The starting design was a 90-residue helical minibinder that lay against an HTH iclR-type domain-containing protein from Thermoproteaceae, meeting it mainly through binder helices 1 and 4. All structures and binding outcomes described here were computed, not measured.

Target sequence: MPRRELTMDRLKRELGVQPPKELTDYVKELTAVRNKVINCLRGGGELTVKEISVKTGLPESVVFWHLMTMFKYGLIEAAEKTDDGYYRYRLRGETHG

Starting binder sequence: SKDLVEVAEFIALIFDKINGMGENSAVLNALAKFLKDNANAKSKIEQKKYLIEFLEVVIKEAEKLKESELKRILINYLKRVVKALKKKTQ

A model of the two together, with the target as the first chain:
Amino acid sequence: MPRRELTMDRLKRELGVQPPKELTDYVKELTAVRNKVINCLRGGGELTVKEISVKTGLPESVVFWHLMTMFKYGLIEAAEKTDDGYYRYRLRGETHG
Amino acid sequence: SKDLVEVAEFIALIFDKINGMGENSAVLNALAKFLKDNANAKSKIEQKKYLIEFLEVVIKEAEKLKESELKRILINYLKRVVKALKKKTQ
Repeated sequence: MPRRELTMDRLKRELGVQPPKELTDYVKELTAVRNKVINCLRGGGELTVKEISVKTGLPESVVFWHLMTMFKYGLIEAAEKTDDGYYRYRLRGETHG
Repeated sequence: SKDLVEVAEFIALIFDKINGMGENSAVLNALAKFLKDNANAKSKIEQKKYLIEFLEVVIKEAEKLKESELKRILINYLKRVVKALKKKTQ
């Protein structure tokens, strides 16, 4: 995959000011957590928030937040609902770009 | 452009994390508006003006959040960015 510009470098270039270290460190932590959620869904995984939480050890609130932001950005899609009304989520095919 | 979209999305993600489990319709709506406006922008100057509008919504909503060090750091940074962007788009 092509190497992407680091988020902190992009923030500096596009916003014209140096982001504080606390924000760049937080972004790194956020990205690491997001990758744990993505890894659960690789290989055709279709999982609920609870199932991802169990597999990753992350709180359900953290998993839900990442899934909703990834859904908002087009990285995942909703699949079938479970009998108790919760969506399963899956990766939206291959990454393009 | 795609670069500004990723920046806006990252700012929204930081805000959402500080906000916790709560939904903030104003920030989500502002992000959606920015994405639409930025896609239709005719110049980089227009894109930066649209980004300013988004960031000002985020600042306003962030000031309503419970006090925390991350809240203060985010608001201070965003205010500096908006000031810099406004100077460049005179």

Along binder helix 1, V7 met target L11 and L15, F10 met target V27, I14 met target L23 and Y26, and L13 reached target W65, T69 and Y73. On helix 4, I73 and Y77 covered the target loop from V17 to P20 and the adjoining L23, while helix 2 rested against target K72 and Y73. Each variant was built on and compared with the incumbent, the best design to that point. Swaps and residues belong to the binder unless assigned to the target.

With I73Y and Y77F, both on helix 4, predicted binding worsened. The original side chains had lain side by side over target P20 and L23. The variant could not be placed reliably, so the effect of a bulkier residue at 73 could not be separated from that of losing the hydroxyl at 77.

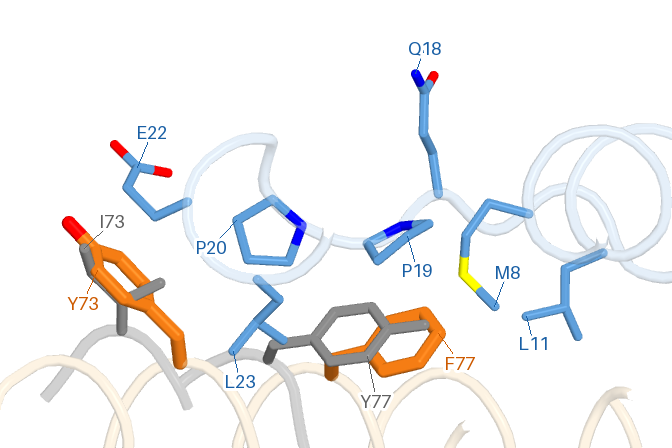
I73Y and Y77F near target M8, L11, Q18 to P20, E22 and L23, with old side chains in gray, new ones in orange and target residues in blue. Only one of the repeated predictions is pictured each time, with dashes for its possible hydrogen bonds; the discussion ignores those that don't recur across predictions.

The computed effect of L28V on binding was neutral. The shorter side chain on helix 2 kept its contact with target K72 and added target Y73, which L13 no longer touched. The exchange brought no net advantage, and the starting design stayed.

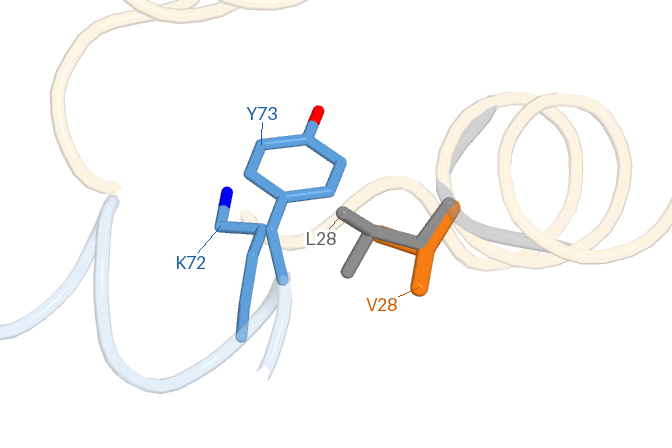
L28V beside target K72 and Y73, with the old binder laid onto the new pose.

L13Q and V81Y together lowered predicted binding. They put a polar amide where leucine had met target W65, T69 and Y73, and a large ring where valine had met target L15 and V17. Either might have disturbed a nonpolar contact, but no dependable arrangement emerged to show which.

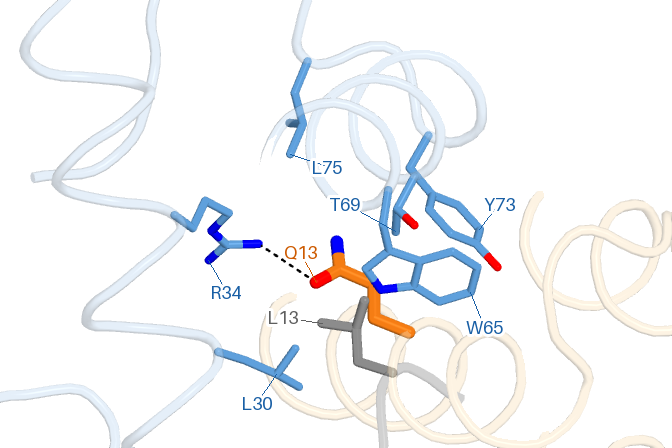
L13Q among target L30, R34, W65, T69, Y73 and L75.

The variant carrying L4P was modelled as a looser binder than the incumbent. L4 had leaned on target E14, and the position of the new binder was uncertain. Proline lacks a backbone amide hydrogen and restricts the chain, so it may have distorted the start of helix 1.

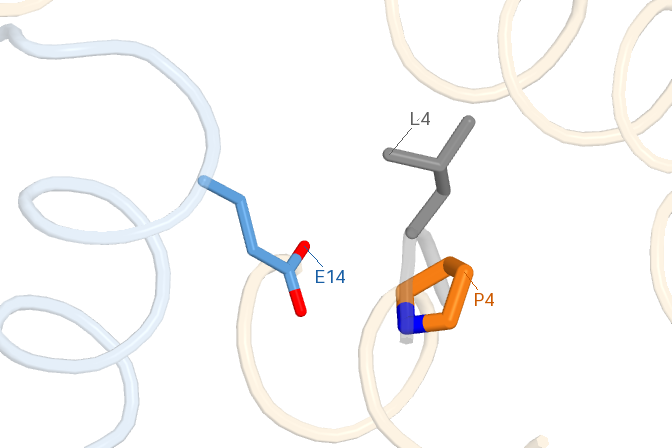
L4P beside target E14.

With E9D, L28A and L31M, predicted binding held. On helix 1, position 9 traded its contact and backbone hydrogen bond with target Y73 for a salt bridge to target R34. On helix 2, A28 and M31 preserved the contacts with target K72 and Y73, respectively. The variant was set aside.

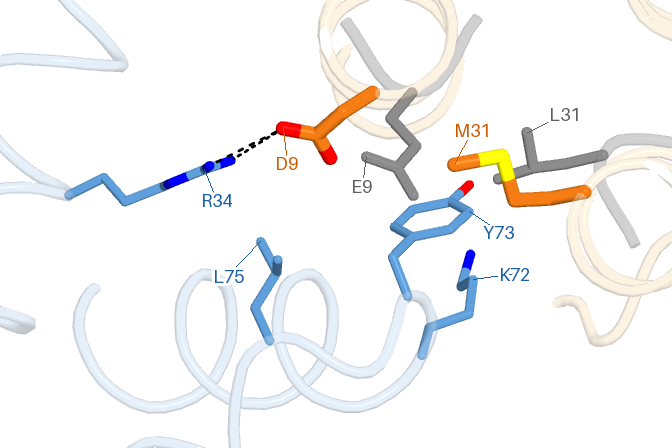
E9D and L31M near target R34, K72, Y73 and L75.

The computed effect of K17G, L28V and K48Y was favorable, and this variant became the incumbent. Where the lysine on helix 1 had lain against target Y26, G17 made a backbone hydrogen bond to it, and nearby G20 gained one to target W65. Removing the side chain plausibly let the backbone approach these aromatic residues. Y48 brought helix 3 into play through a hydrogen bond to target E14, and V28 stayed against target K72. Since L28V alone had been neutral, the other swaps were the likelier contributors, though neither was isolated.

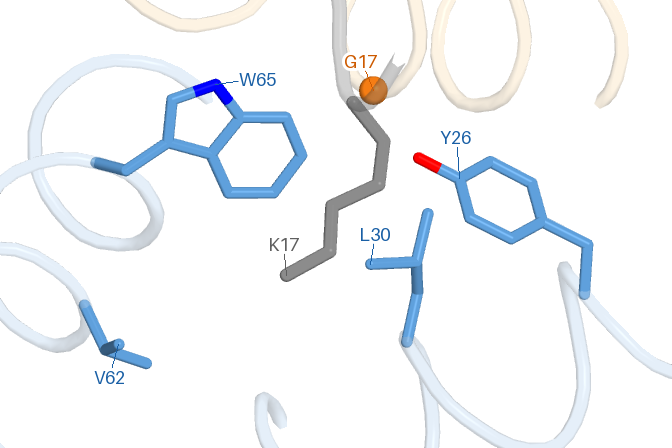
K17G among target Y26, L30, V62 and W65.

R80Q left predicted binding level with the new incumbent. The arginine on helix 4 had rested on target V17, which glutamine only grazed, suggesting that this contact contributed little. The swap was not kept.

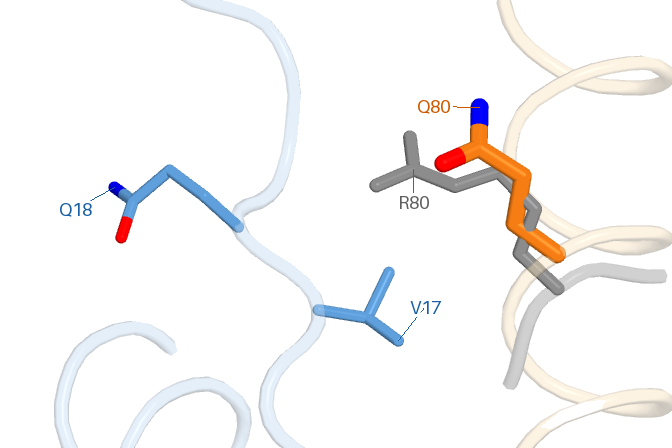
R80Q beside target V17 and Q18.

Combining L70M with Y77L gave a binder expected to be looser than the incumbent. M70 kept target Y26 and added target L23. However, Y77 had spanned target M8, V17 to P20 and L23, and leucine reached only L23. The broad ring seemed better suited to this proline-containing loop than a smaller, branched side chain.

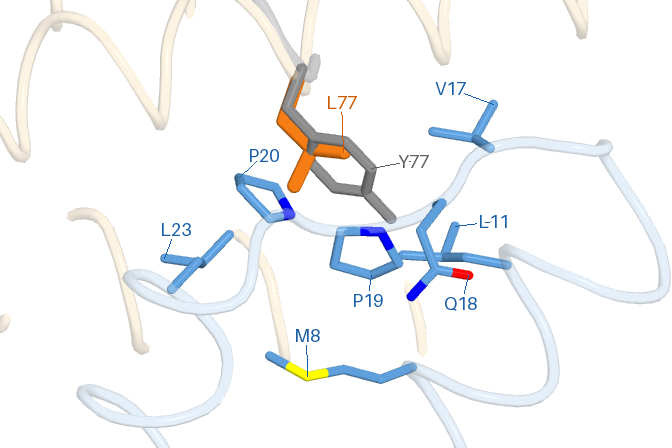
Y77L near target M8, L11, V17 to P20 and L23.

With D16N, G17V and Y77F, modelled binding weakened. N16 retained a hydrogen bond to target Y73 but, being uncharged, lost the salt bridge to target K72. Valine at 17 replaced the backbone hydrogen bond with contacts to target Y26, L30 and W65, and F77 no longer reached target M8 or V17. Any of these changes could have contributed.

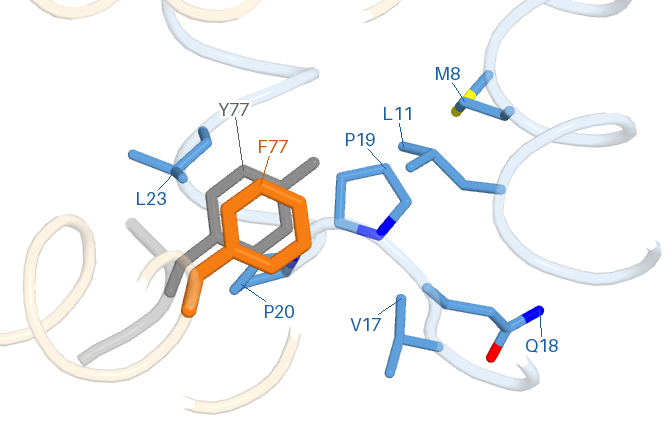
Y77F near target M8, L11, V17 to P20 and L23.

The predicted effect of G17Y and L31S was detrimental. Like valine, tyrosine at 17 touched target Y26, L30 and W65 at the expense of the backbone hydrogen bond, while the small S31 remained against target Y73. More side-chain contact at 17 had again accompanied a poorer result, although the serine may have shared responsibility.

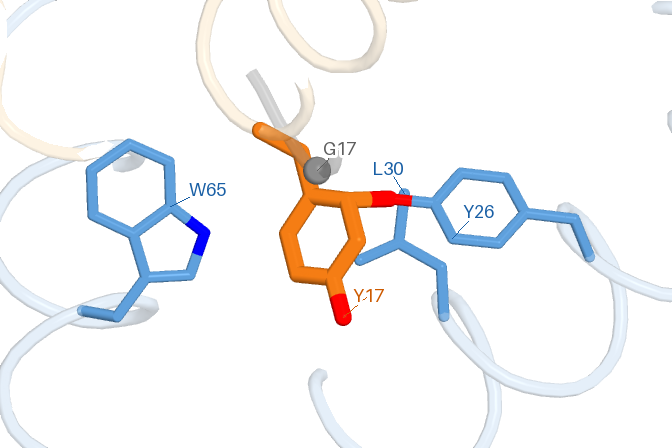
G17Y among target Y26, L30 and W65.

A12V and R80E left computed binding flat and were not retained. Position 12 on helix 1 lost steady contact with target Y73, and E80 only brushed target V17. Tolerance of a charge reversal supported a peripheral role for position 80.

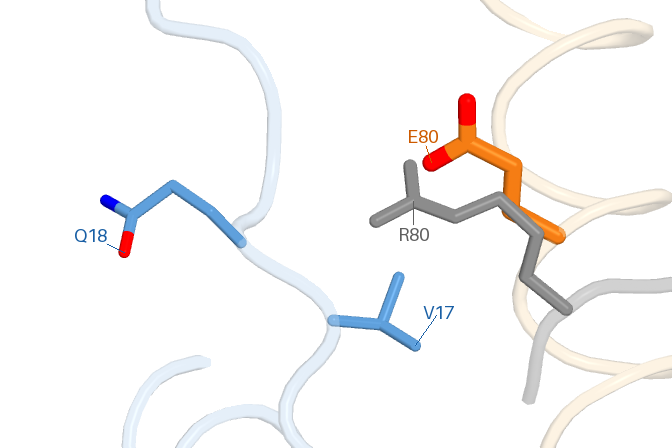
R80E beside target V17 and Q18.

The variant with M21P, L31F and L70K was predicted to bind about as tightly as the incumbent, which stayed. In the loop after helix 1, proline gave up methionine's contact with target F64 and scarcely reached target W65. F31 still met target Y73, and K70 still met target Y26, presumably through the hydrocarbon part of its side chain.

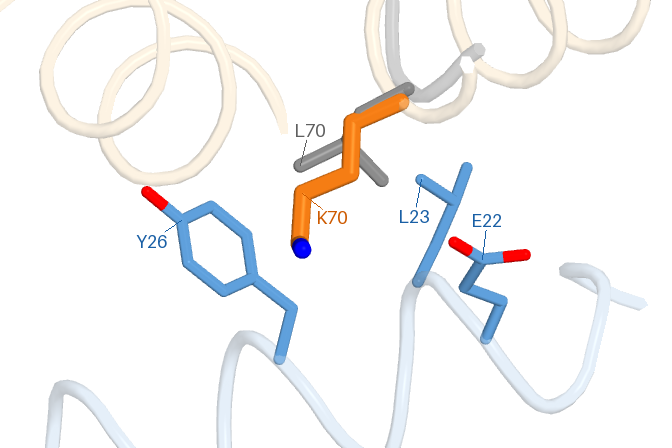
L70K near target E22, L23 and Y26.

With L31K alone, predicted binding improved greatly, and the swap was carried forward. Lysine lay against target Y73 as leucine had. The visible changes were elsewhere: F10 gained target P19, L23 and T24, while D16 lost its salt bridge to target K72 and R80 drew away from target V17. Lysine can lay its chain along a ring while keeping its charge in water, which may have let the binder settle differently, but the local contact did not explain so large a gain.

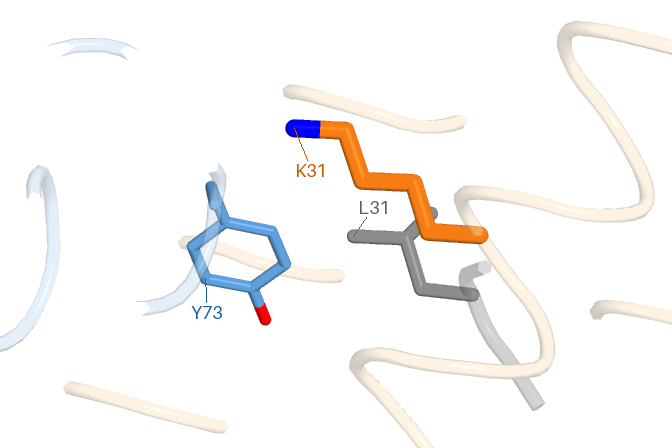
L31K beside target Y73.

The computed effect of G17W and Y77T was strongly detrimental. The largest side chain now stood where glycine had hydrogen bonded to target Y26, and a small polar one replaced the ring covering target V17 to P20. No trustworthy placement was obtained, so crowding at one site and lost coverage at the other remained inferences.

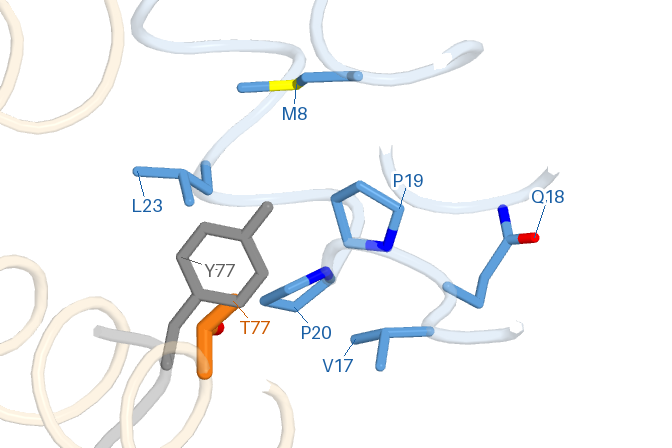
Y77T near target M8, V17 to P20 and L23.

A12V on its own left predicted binding about the same. Valine made fuller contact with target Y73 than alanine had, but V28 lost target K72. The extra bulk offered no net benefit, and alanine stayed.

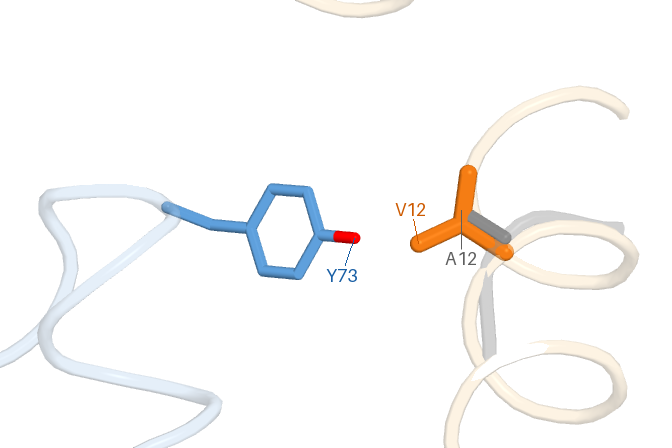
A12V beside target Y73.

Pairing G20A with R80Q produced a binder modelled as far looser than the incumbent. A20 kept the loop's backbone hydrogen bond to target W65, and position 80 remained at the fringe of target V17, but D16 lost target W65 and N24 lost its hydrogen bond to target K72. As R80Q had been neutral on an earlier incumbent, G20A was the likelier cause. Glycine permits backbone angles that alanine disfavors, and the loop may have relied on them.

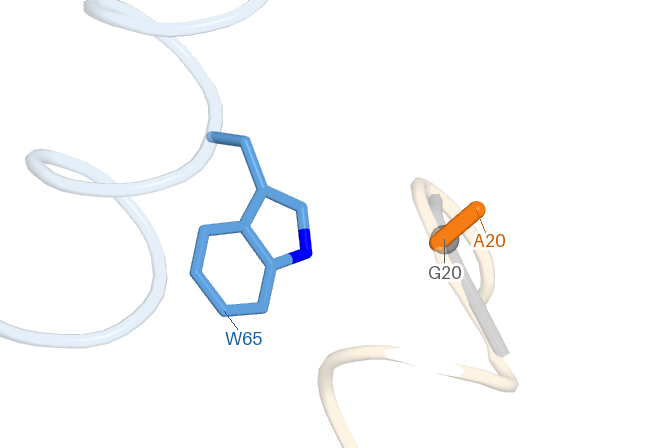
G20A beside target W65.

With I14A and L70R, predicted binding improved, and both swaps entered the incumbent. R70 kept the contact with target Y26 and added a salt bridge to target E22, an acid that had sat near the binder's like-charged E69 in the starting design. On helix 1, A14 gave up target L23 and only skimmed target Y26 and V27. The new charge pair may have outweighed that loss, although neither swap was tested alone.

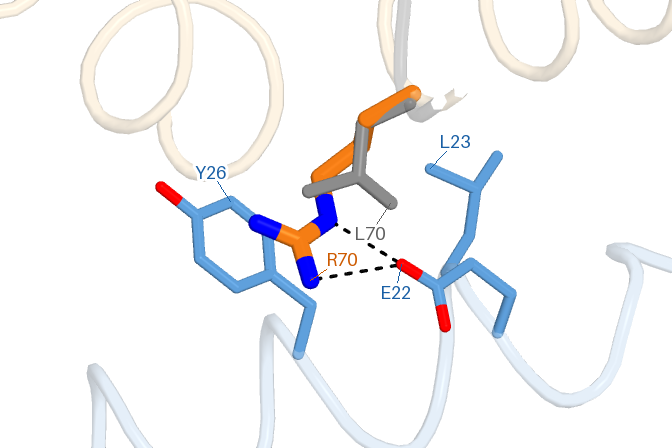
L70R near target E22, L23 and Y26.

The modelled effect of A12L and G17D was severely unfavorable. L12 made fuller contact with target Y73, while D17 met target Y26 and L30 without glycine's backbone hydrogen bond. The bond from G20 to target W65 and the salt bridge from R70 to target E22 also disappeared. A carboxylate is costly to bury against largely nonpolar residues and may have displaced the neighboring backbone, though the leucine could also have contributed.

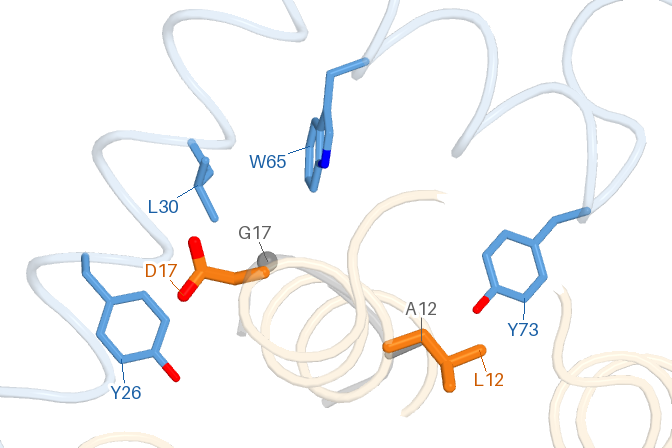
G17D and A12L near target Y26, L30, W65 and Y73.

D3E and N24K together reduced predicted binding. At the start of helix 1, E3 preserved the salt bridge to target R10 but not aspartate's close packing there. In the loop, K24 lost the hydrogen bond to target K72 and placed a positive charge near that lysine, a plausible source of repulsion.

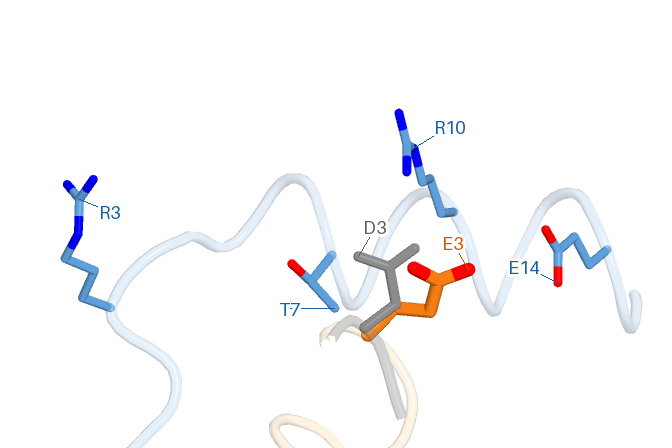
D3E near target R3, T7, R10 and E14.

The best design overall carried I14A, K17G, L28V, L31K, K48Y and L70R. It was predicted to bind far better than the starting design, with a confidently modelled interface.

Final binder sequence: SKDLVEVAEFIALAFDGINGMGENSAVVNAKAKFLKDNANAKSKIEQYKYLIEFLEVVIKEAEKLKESERKRILINYLKRVVKALKKKTQ

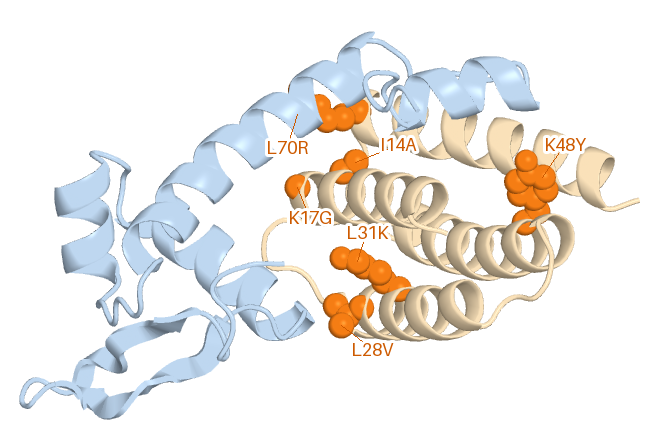
The whole final complex, with the target in pale blue, the binder in pale orange and side chains that differ from the start as orange spheres.

Taken together, the predictions favored a binder with a nonpolar center: F10 against target M8, P19, L23, T24 and V27, I73 and L74 against target L23, and tyrosine at 77 across the target loop from V17 to P20. Beside target Y26 and W65 they favored glycine at 17 and 20, with the backbone supplying hydrogen bonds. Lysine at 31, against target Y73, was the only gain traced to a single swap. Around this center, the preferred design matched polar partners, pairing D3 with target R10, N24 with target K72, Y48 with target E14 and R70 with target E22. Positions 28 and 80 appeared tolerant, as did valine at 12.

The predictions disfavored every variant that replaced Y77 or put a side chain on either glycine, although each of these carried another swap as well. Proline at 4 was unfavorable alone, and glutamine at 13, lysine at 24 and tyrosine at 73 or 81 appeared only in poorer combinations. Against this target, the models favored broad aromatic coverage of its loop, room for the binder's backbone beside target Y26 and W65, and complementary charges at the edges.